Mutating a nanobody against the terminase small subunit

The target was a terminase small subunit, or possibly one domain of it, a protein involved in viral DNA packaging. The site was an acidic surface where strand and loop segments lie beside a helix, with hydrophobic side chains among the carboxylates.

Target sequence: MKKRKQSKPVYVYRYTLMDVIMASPTQPLPEELRRHQLTRMHGGLEAMEKAPTPTTDDWRVVSDAVNIMETLVNNGPWLDCEGDPVEITDASGLLQDAVTALAMAGKRHKAGGNIRMDGAGIQAVRGVLADYSDLLEALPARTMIKAHRDTERRIHEILAGKKQPHDVTVMKL

Starting nanobody: QLQLVESGGGLVQAGGSMRLSCAASRNSLIKEMGWHRQAPGKQRELVAKIKGGEETFADSVKGRFTISRDNTKNTVYLQMNSLKVEDTAVYYCAAKRVGKKEYYWGQGTQVTVSS

In silico complex, binder last:
């Protein structure tokens, strides 16, 4: 009933260059799209924390948010809705902690183990998702779409063996 | 929710110095940080702010106060030198988040300058 082919790439190209160009430079993504993303991401985190057997899909949904946050931190500066340059930082260290926790869970899973994170990893990811929620509301659609697109490009290059991962949350599970 | 936590403050003699600190919680969405103050019976006024490295000071404190920000810690510092009795006030940390028009405020810290 739910059997799927396992040959598909683990990433999904979501936005084109035209989507970046056409996106608002002054208004955030529509509220419905923001809510949809956050619902999926929080659902994945809840499964990673509480489900008897978290899945690789749960891990991937959460890793997508963390990977986009890494792009926002590393590829700045960005423009906000008022056109001011903004620098997004990982001053708390939560992003690095989340990256590490997700990477270790993915590596354990590839080695035949369990894809869980410990409580500290769960809390780090929770903090990153809260920051992501704030940025979705605060940054223009064009900025967020470009960040998504840059992230998808980075993931694609890493999975194709063309670029070494800066973090290790990018892997084929 | 962004939270601002001030530290420093207290009692100091005129001519003395004092340093205030303000740390913002969580990963930064902050494009501007600074300090305002409110003396008894007076309106809250800007003391100093920093936005993108650009510093702004009230005329009454120019040359006596300096402001700096450590972006790796989301922390702003106010160094107050040559303090005067007129500098006595509650000092509030203020921050402006990306995408928001209003300031977020700390709880305030009392600075009292005695003669």
């Amino acid at each position: 009933m739910k059997k799927r082919k396992q040959s598909k790439p683990v990433y999904v190209y979501r936005y084109t260059l035209m989507d970046v160009i056409m996106a608002s430079p002054t208004q955030p993504l529509p509220e419905e799209l923001r809510r949809h993303q956050l619902t999926r991401m929080h659902g994945g985190l809840e499964a990673m924390e509480k489900a008897p057997t978290p899945t690789t899909d749960d891990w991937r949904v959460v890793s997508d948010a963390v990977n986009i946050m890494e792009t926002l931190v590393n590829n700045g500066p960005w423009l906000d809705c008022e056109g001011d340059p903004v620098e997004i930082t990982d001053a708390s260290g939560l992003l690095q902690d989340a990256v590490t926790a997700l990477a270790m869970a993915g590596k354990r899973h590839k080695a035949g183990g369990n894809i869980r994170m410990d409580g500290a990893g769960i809390q780090a990811v929770r903090g990153v998702l809260a920051d992501y929620s704030d940025l979705l509301e605060a940054l223009p659609a064009r900025t967020m779409i470009k960040a998504h697109r840059d992230t998808e490009r980075r993931i694609h290059e890493i999975l194709a063996g063309k670029k070494q991962p800066h973090d290790v949350t990018v892997m084929k599970l | 929710q962004l939270q601002l936590v001030e530290s420093g403050g207290g009692l100091v003699q005129a001519g003395g110095s004092m340093r205030l600190s303000c740390a913002a919680s969580r990963n930064s969405l902050i494009k501007e940080m600074g300090w305002h103050r409110q003396a008894p019976g007076k309106q809250r006024e800007l003391v100093a702010k920093i936005k993108g490295g650009e510093e702004t000071f009230a005329d009454s404190v120019k040359g006596r106060f300096t402001i700096s920000r450590d972006n790796t810690k989301n922390t702003v510092y106010l160094q107050m030198n040559s303090l005067k009795v007129e500098d006595t006030a509650v000092y509030y940390c203020a921050a402006k988040r990306v995408g928001k028009k209003e300031y977020y405020w700390g709880q305030g810290t009392q600075v009292t300058v005695s003669s």

All structures and binding effects here were computed rather than measured, and they may be mistaken. Numbering is sequential along each chain and follows no antibody scheme.

In the starting model, the binder's Arg26, Asn27 and Leu29 in CDR1 and Arg97 and Lys100 in CDR3 faced the target helix. Its Lys31 formed salt bridges with target Asp80, Glu82 and Asp84, its Lys51 also reached Asp84, and its Val98 lay between strand and helix.

Once Asn27His was made in CDR1, the predicted interaction stayed about as strong as at the start. The asparagine had rested against target Asp131, whereas the histidine lay against Leu94 and Gly127. This seems to have been an even trade, and the mutation was not kept.

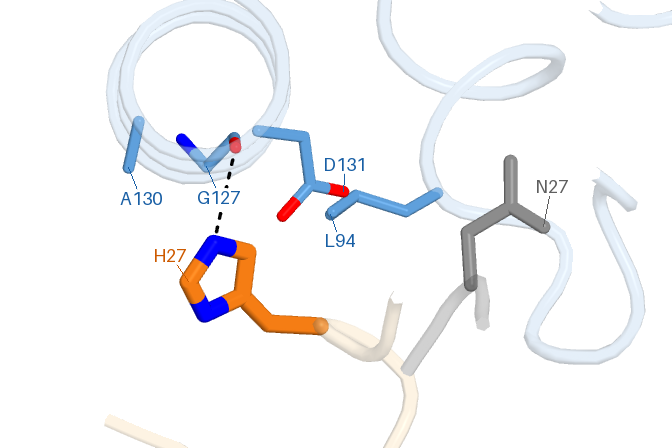
Asn27His near target Leu94, Gly127 and Asp131, with the old binder laid onto the new pose, the old side chain gray, the new one orange and target residues blue. These views use one predicted model apiece and draw its polar contacts as dashes; the discussion ignores those that don't recur across predictions.

With Ser28Glu/Arg97Gln, the complex was predicted to form about as readily as before. Binder Ser28 had only grazed target Ile88 and Thr89. The glutamate packed against Thr89 and hydrogen-bonded to Ser92, but brought its negative charge near Asp90 and Asp131, while binder Gln97 gave up the salt bridge to Asp134. Gains and losses may have cancelled, and the starting design stayed.

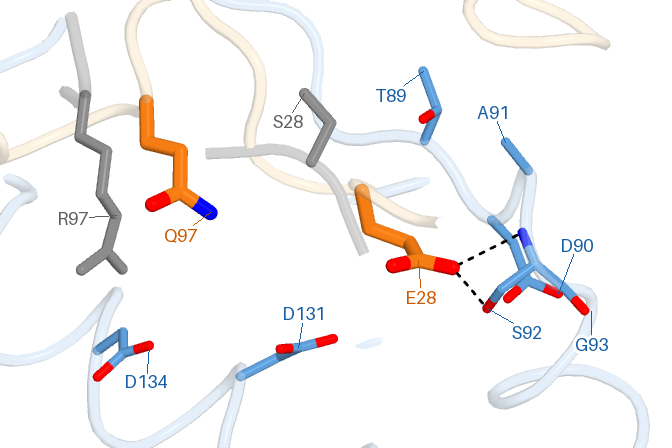
Ser28Glu/Arg97Gln with target Thr89, Asp90, Ser92, Asp131 and Asp134.

The next step tested Lys96Arg in CDR3, and this binder was expected to bind about as strongly as the original. Neither side chain held a steady contact with the target. Binder Lys31 gained packing against target Asp84, but the mutation was not adopted.

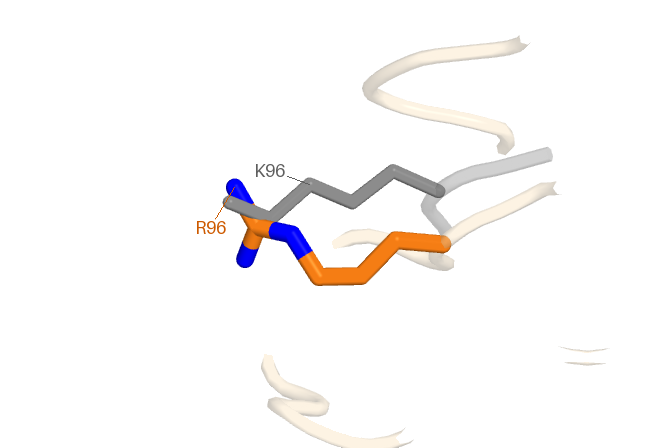
Lys96Arg, with no target residue close enough to be drawn.

Making Lys51Arg/Val98Ile strengthened the predicted interaction, and the pair was carried forward. In CDR2, Arg51 preserved the salt bridge to target Asp84, against which binder Lys31 now packed too. In CDR3, the valine had touched target Asp80, Val86 and Ala138, whereas the isoleucine settled on Val86 alone. The broader guanidinium or the larger hydrophobic group may have fitted better, but neither was tested separately.

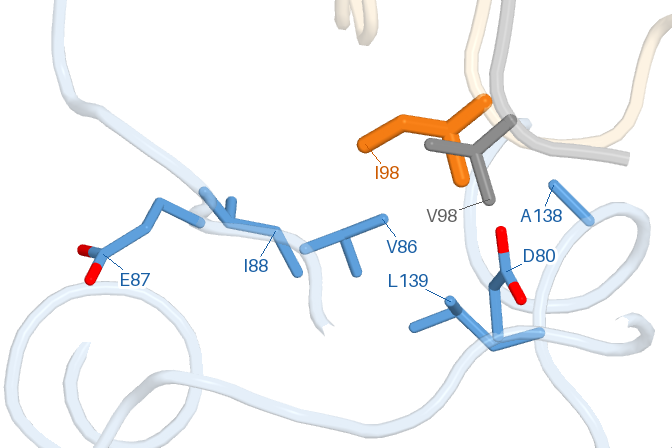
Val98Ile with target Asp80, Val86, Ile88 and Ala138.

When this new binder received Lys96Arg, its complex was predicted to form more readily, and the mutation was kept. Where the lysine had made no lasting contact, the arginine now paired with target Glu82, and binder Ser28 gained a hydrogen bond to the backbone of target Thr89. The same mutation had been neutral earlier, so its effect apparently depended on the changes made in between.

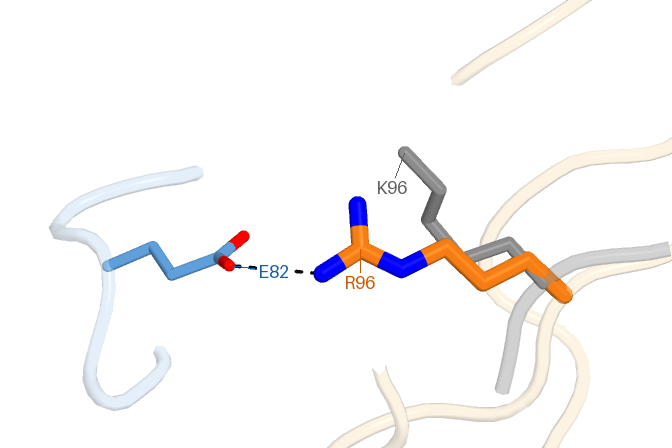
Lys96Arg with target Glu82.

Gly52Val in CDR2 came next, and the binder was predicted to bind far more strongly, becoming the best design so far. The glycine had no stable contact, whereas the valine lay against target Pro85, Val86 and Glu87. A compact, branched side chain probably buried an unused stretch of the strand and adjoining loop, and it may also have stiffened CDR2.

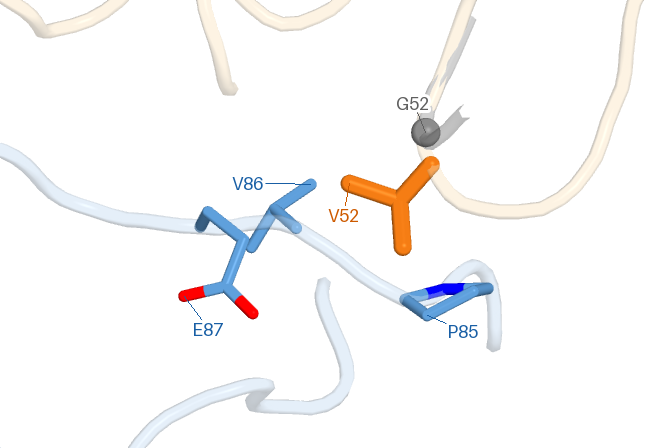
Gly52Val with target Pro85, Val86 and Glu87.

Once Arg97Asp/Ile98Val was introduced, the modelled interaction was severely undermined, and the pair was dropped. Binder position 97 lost its salt bridge to target Asp134, while Val98 still touched Val86. CDR1 contacts shifted too, with Arg26 engaging target Ser92, Gly127 and Asp131, and Leu29 leaving Asp131. A carboxylate near the acidic helix could have been repelled, although the smaller residue at 98 may share the blame.

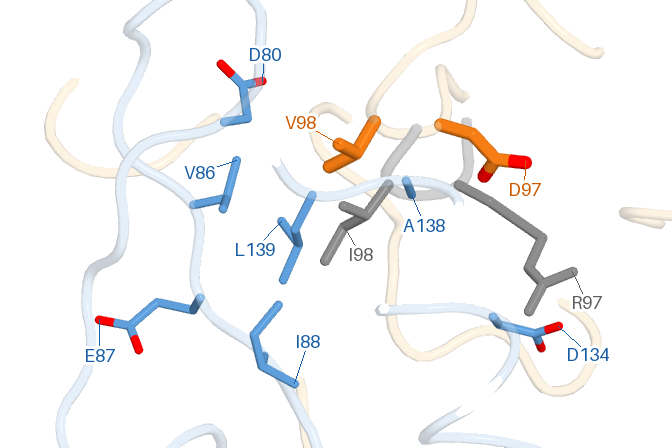
Arg97Asp/Ile98Val with target Val86, Asp134 and Ala138.

With Arg96Ile, the complex was expected to form about as readily as with the best design so far, so Arg96 stayed. The isoleucine made no steady contact, and target Glu82 lost its salt bridges to both this position and binder Lys101. Since that cost so little, the bridge to Glu82 does not by itself explain the earlier gain from arginine.

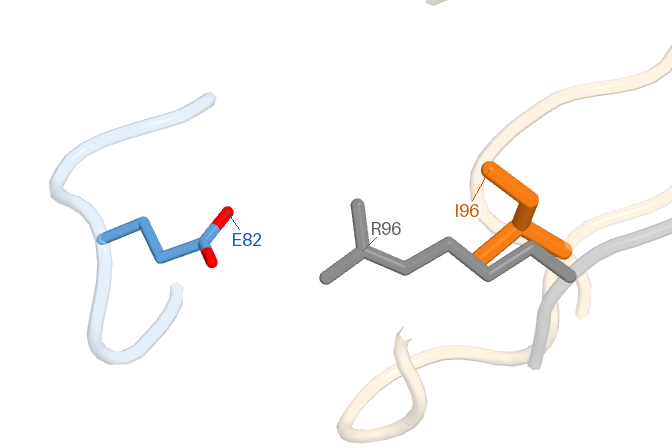
Arg96Ile with target Glu82.

The following step tested Leu29Val, which was predicted to bind more weakly and was discarded. The binder's leucine had spanned Asp131, Asp134 and Leu135 on the target helix, but the valine reached only Leu135. Being a carbon shorter, it probably covered too little of the helix face.

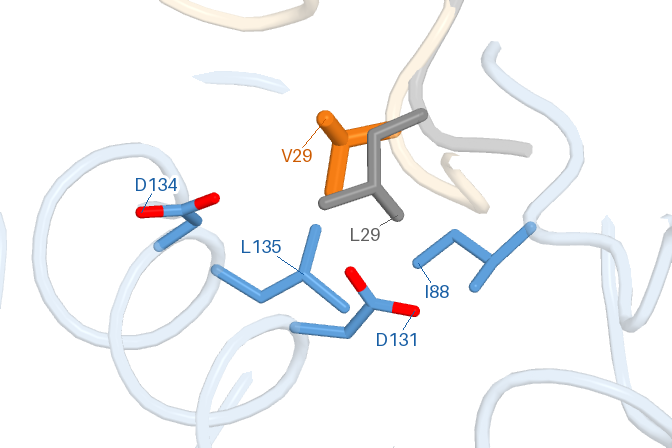
Leu29Val with target Ile88, Asp131, Asp134 and Leu135.

Making Gly99Leu in CDR3 greatly weakened the predicted interaction, and the glycine was retained. It had only brushed target Ala138, whereas the leucine pressed against Asp134, Glu137 and Ala138, and binder Ile98 also reached Ala138. However, binder Val52 came away from target Val86 and Glu87, and framework Asn71 exchanged packing on target Thr89 for a hydrogen bond to Glu87. Bulk against the helix may have levered CDR2 off the strand.

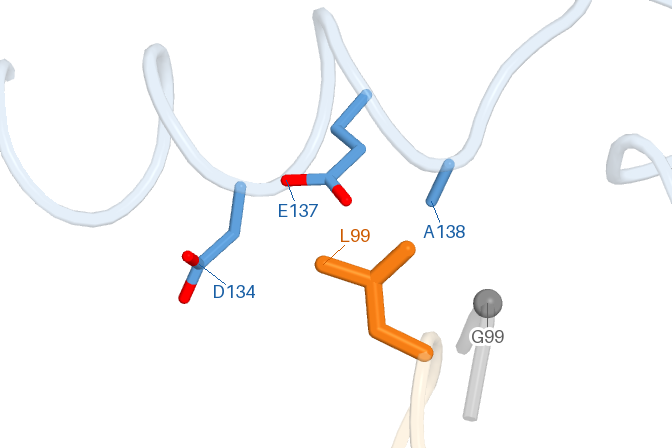
Gly99Leu with target Asp134, Glu137 and Ala138.

When the binder underwent Leu29Tyr/Arg51His, its complex was predicted to form far less readily, and neither mutation was kept. The tyrosine retained leucine's helix contacts and added target Ile88, Ala91 and a hydrogen bond to the Thr89 backbone. The histidine replaced the salt bridge to target Asp84 with packing and a hydrogen bond to the Pro85 backbone. Elsewhere, binder Asn71 lost target Thr89, and binder Lys101 lost Glu82. Either the ring's bulk at 29 or the missing charge at 51 could have outweighed the new contacts.

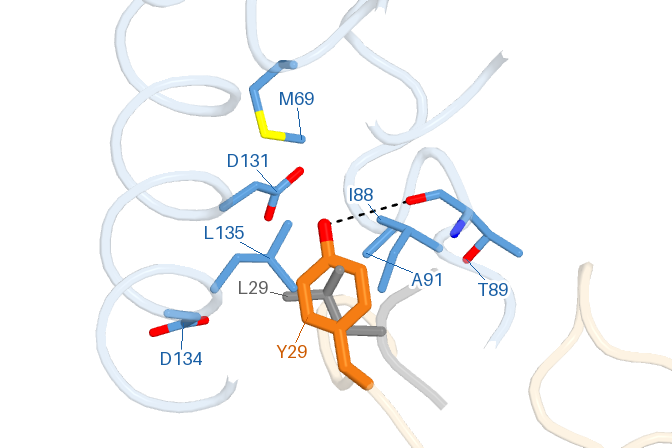
Leu29Tyr with target Ile88, Thr89, Ala91, Asp131, Asp134 and Leu135.

Lys31Tyr was then evaluated, and this binder was expected to bind far more weakly, so it was set aside. The lysine had bridged target Asp80, Glu82 and Asp84 while lying against Asp84 and Val86. With tyrosine, the binder could not be placed reliably, leaving no new contacts to interpret. A neutral ring presumably could not replace a positive charge among clustered carboxylates.

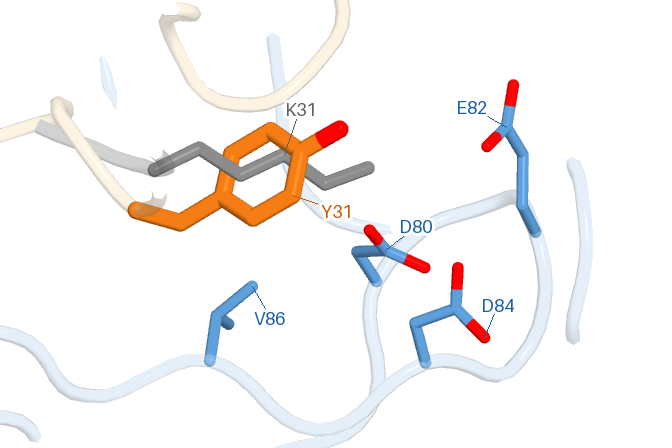
Lys31Tyr with target Asp80, Glu82, Asp84 and Val86.

Once Leu29Arg/Gly99Leu was made, the computed interaction was much weaker, and the pair was rejected. Arg29 turned leucine's packing on target Asp131 and Asp134 into salt bridges and still touched Leu135, but binder Arg97 lost its own bridge to Asp134. Leu99 lay against target Cys81 and Ala138. Gly99Leu had been very damaging alone, so the result says little about arginine at 29.

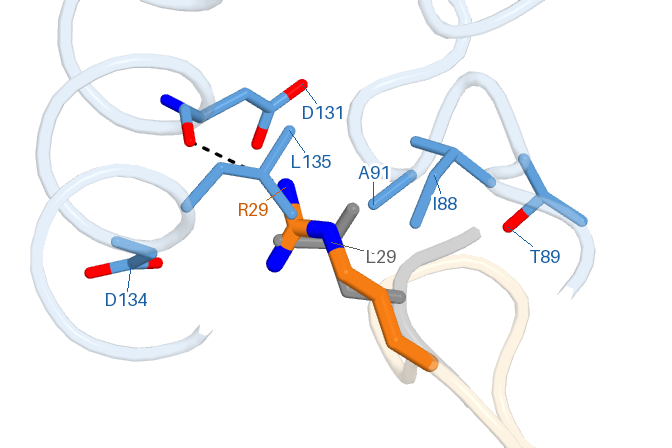
Leu29Arg with target Asp131, Asp134 and Leu135.

With Arg97Met, the complex was predicted to form about as readily, and the best design so far was unchanged. The methionine found no steady partner, the salt bridge to target Asp134 disappeared, and binder Leu29 slipped off Asp131. Together with the earlier glutamine variant, this suggests that the bridge was dispensable.

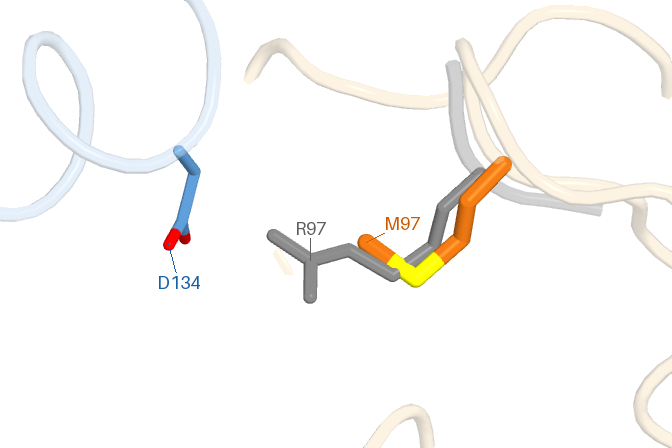
Arg97Met with target Asp134.

Ser28Tyr/Lys31Arg gave a binder predicted to bind more weakly, and it was not taken forward. Tyr28 lost serine's hydrogen bond to the target Thr89 backbone, but bonded to Asp90 and spread over Met69, Ile88, Thr89, Asp90 and Asp131. Arg31 kept lysine's salt bridges but lost its packing on target Val86. Target Asp131 also paired with binder Arg26 and parted from Leu29. Either larger side chain may have disturbed the fit.

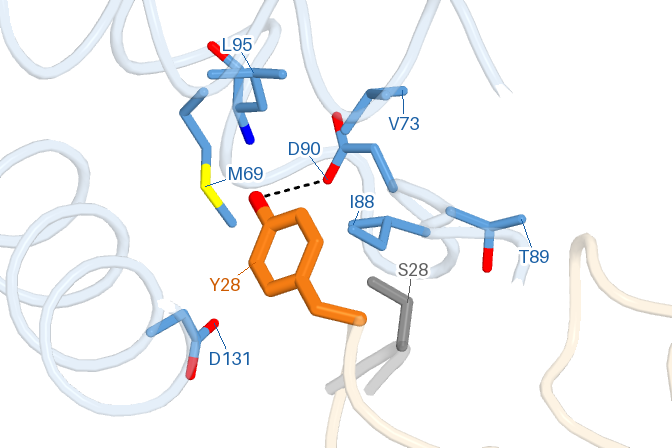
Ser28Tyr with target Met69, Ile88, Thr89, Asp90 and Asp131.

Making Ser28Arg left the predicted interaction about the same, and the serine stayed. The arginine gave up the packing and backbone hydrogen bond at target Thr89 and formed a salt bridge with Asp131 instead. One polar contact seems to have compensated for the other.

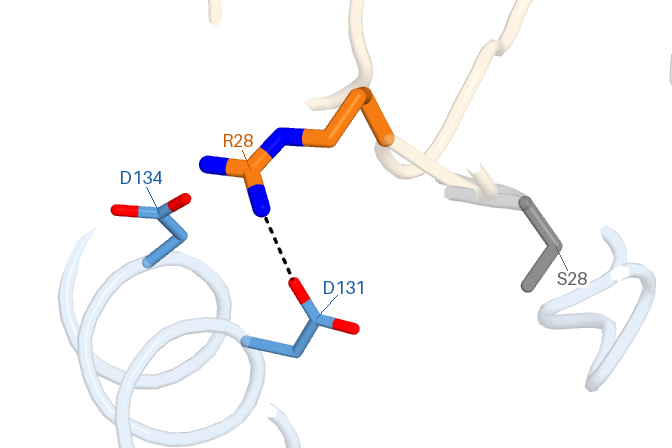
Ser28Arg with target Asp131 and Asp134, the old binder laid onto the new pose.

When the binder received Asn27Tyr/Arg51His, its complex was expected to form less readily, and the pair was dropped. Tyrosine at 27, like the asparagine, only skimmed target Asp131. His51 again traded the Asp84 salt bridge for packing and a hydrogen bond to the Pro85 backbone, while binder Ile98 gained contact with target Leu135. Histidine is mostly uncharged at neutral pH, so the lost bridge is the likelier cause, though it was never isolated.

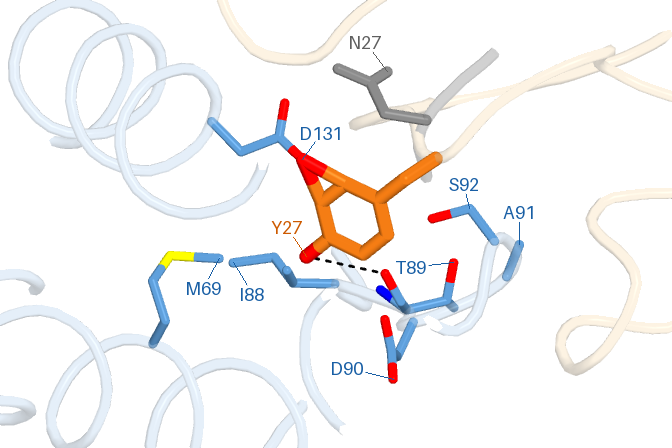
Asn27Tyr with target Thr89, Asp90, Ser92 and Asp131.

The best design overall carried Lys51Arg/Gly52Val/Lys96Arg/Val98Ile. It was predicted to bind far better than the starting nanobody, and its interface was modelled with confidence.

Final sequence: QLQLVESGGGLVQAGGSMRLSCAASRNSLIKEMGWHRQAPGKQRELVAKIRVGEETFADSVKGRFTISRDNTKNTVYLQMNSLKVEDTAVYYCAARRIGKKEYYWGQGTQVTVSS

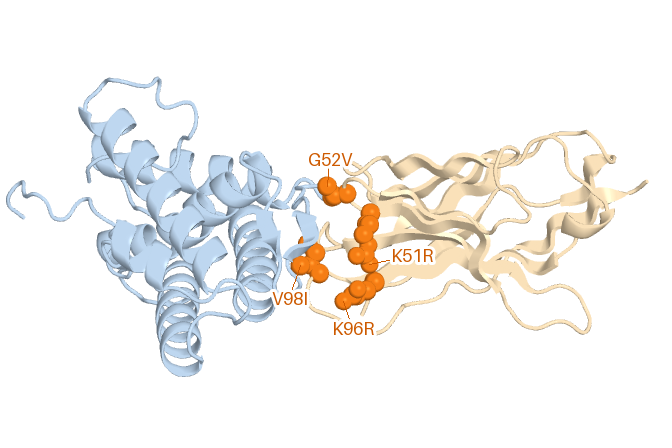
The whole final complex, with the target pale blue, the binder pale orange and the side chains that differ from the start as orange spheres.

The predictions favor a binder that brings positive charge to the target's Asp80, Glu82 and Asp84 and places modest aliphatic side chains on the surfaces beside them. That means lysine at binder position 31 within the acidic cluster, valine at 52 against target Pro85 to Glu87, and leucine at 29, long enough to span the helix face. Arg51 at target Asp84 and Ile98 at Val86 were favored as a pair, and position 99 did better as glycine. Arginine at 96 helped in one background, although isoleucine later did about as well, and positions 27, 28 and 97 tolerated some substitution.

The predictions argue against tyrosine at 31, a shorter side chain at 29 and bulk at 99. Less certainly, because they appeared only in paired mutations, they also disfavor histidine at 51 and aspartate at 97. Several larger side chains touched more of the target in designs that fared worse, so a new contact is best judged alongside whatever it displaces.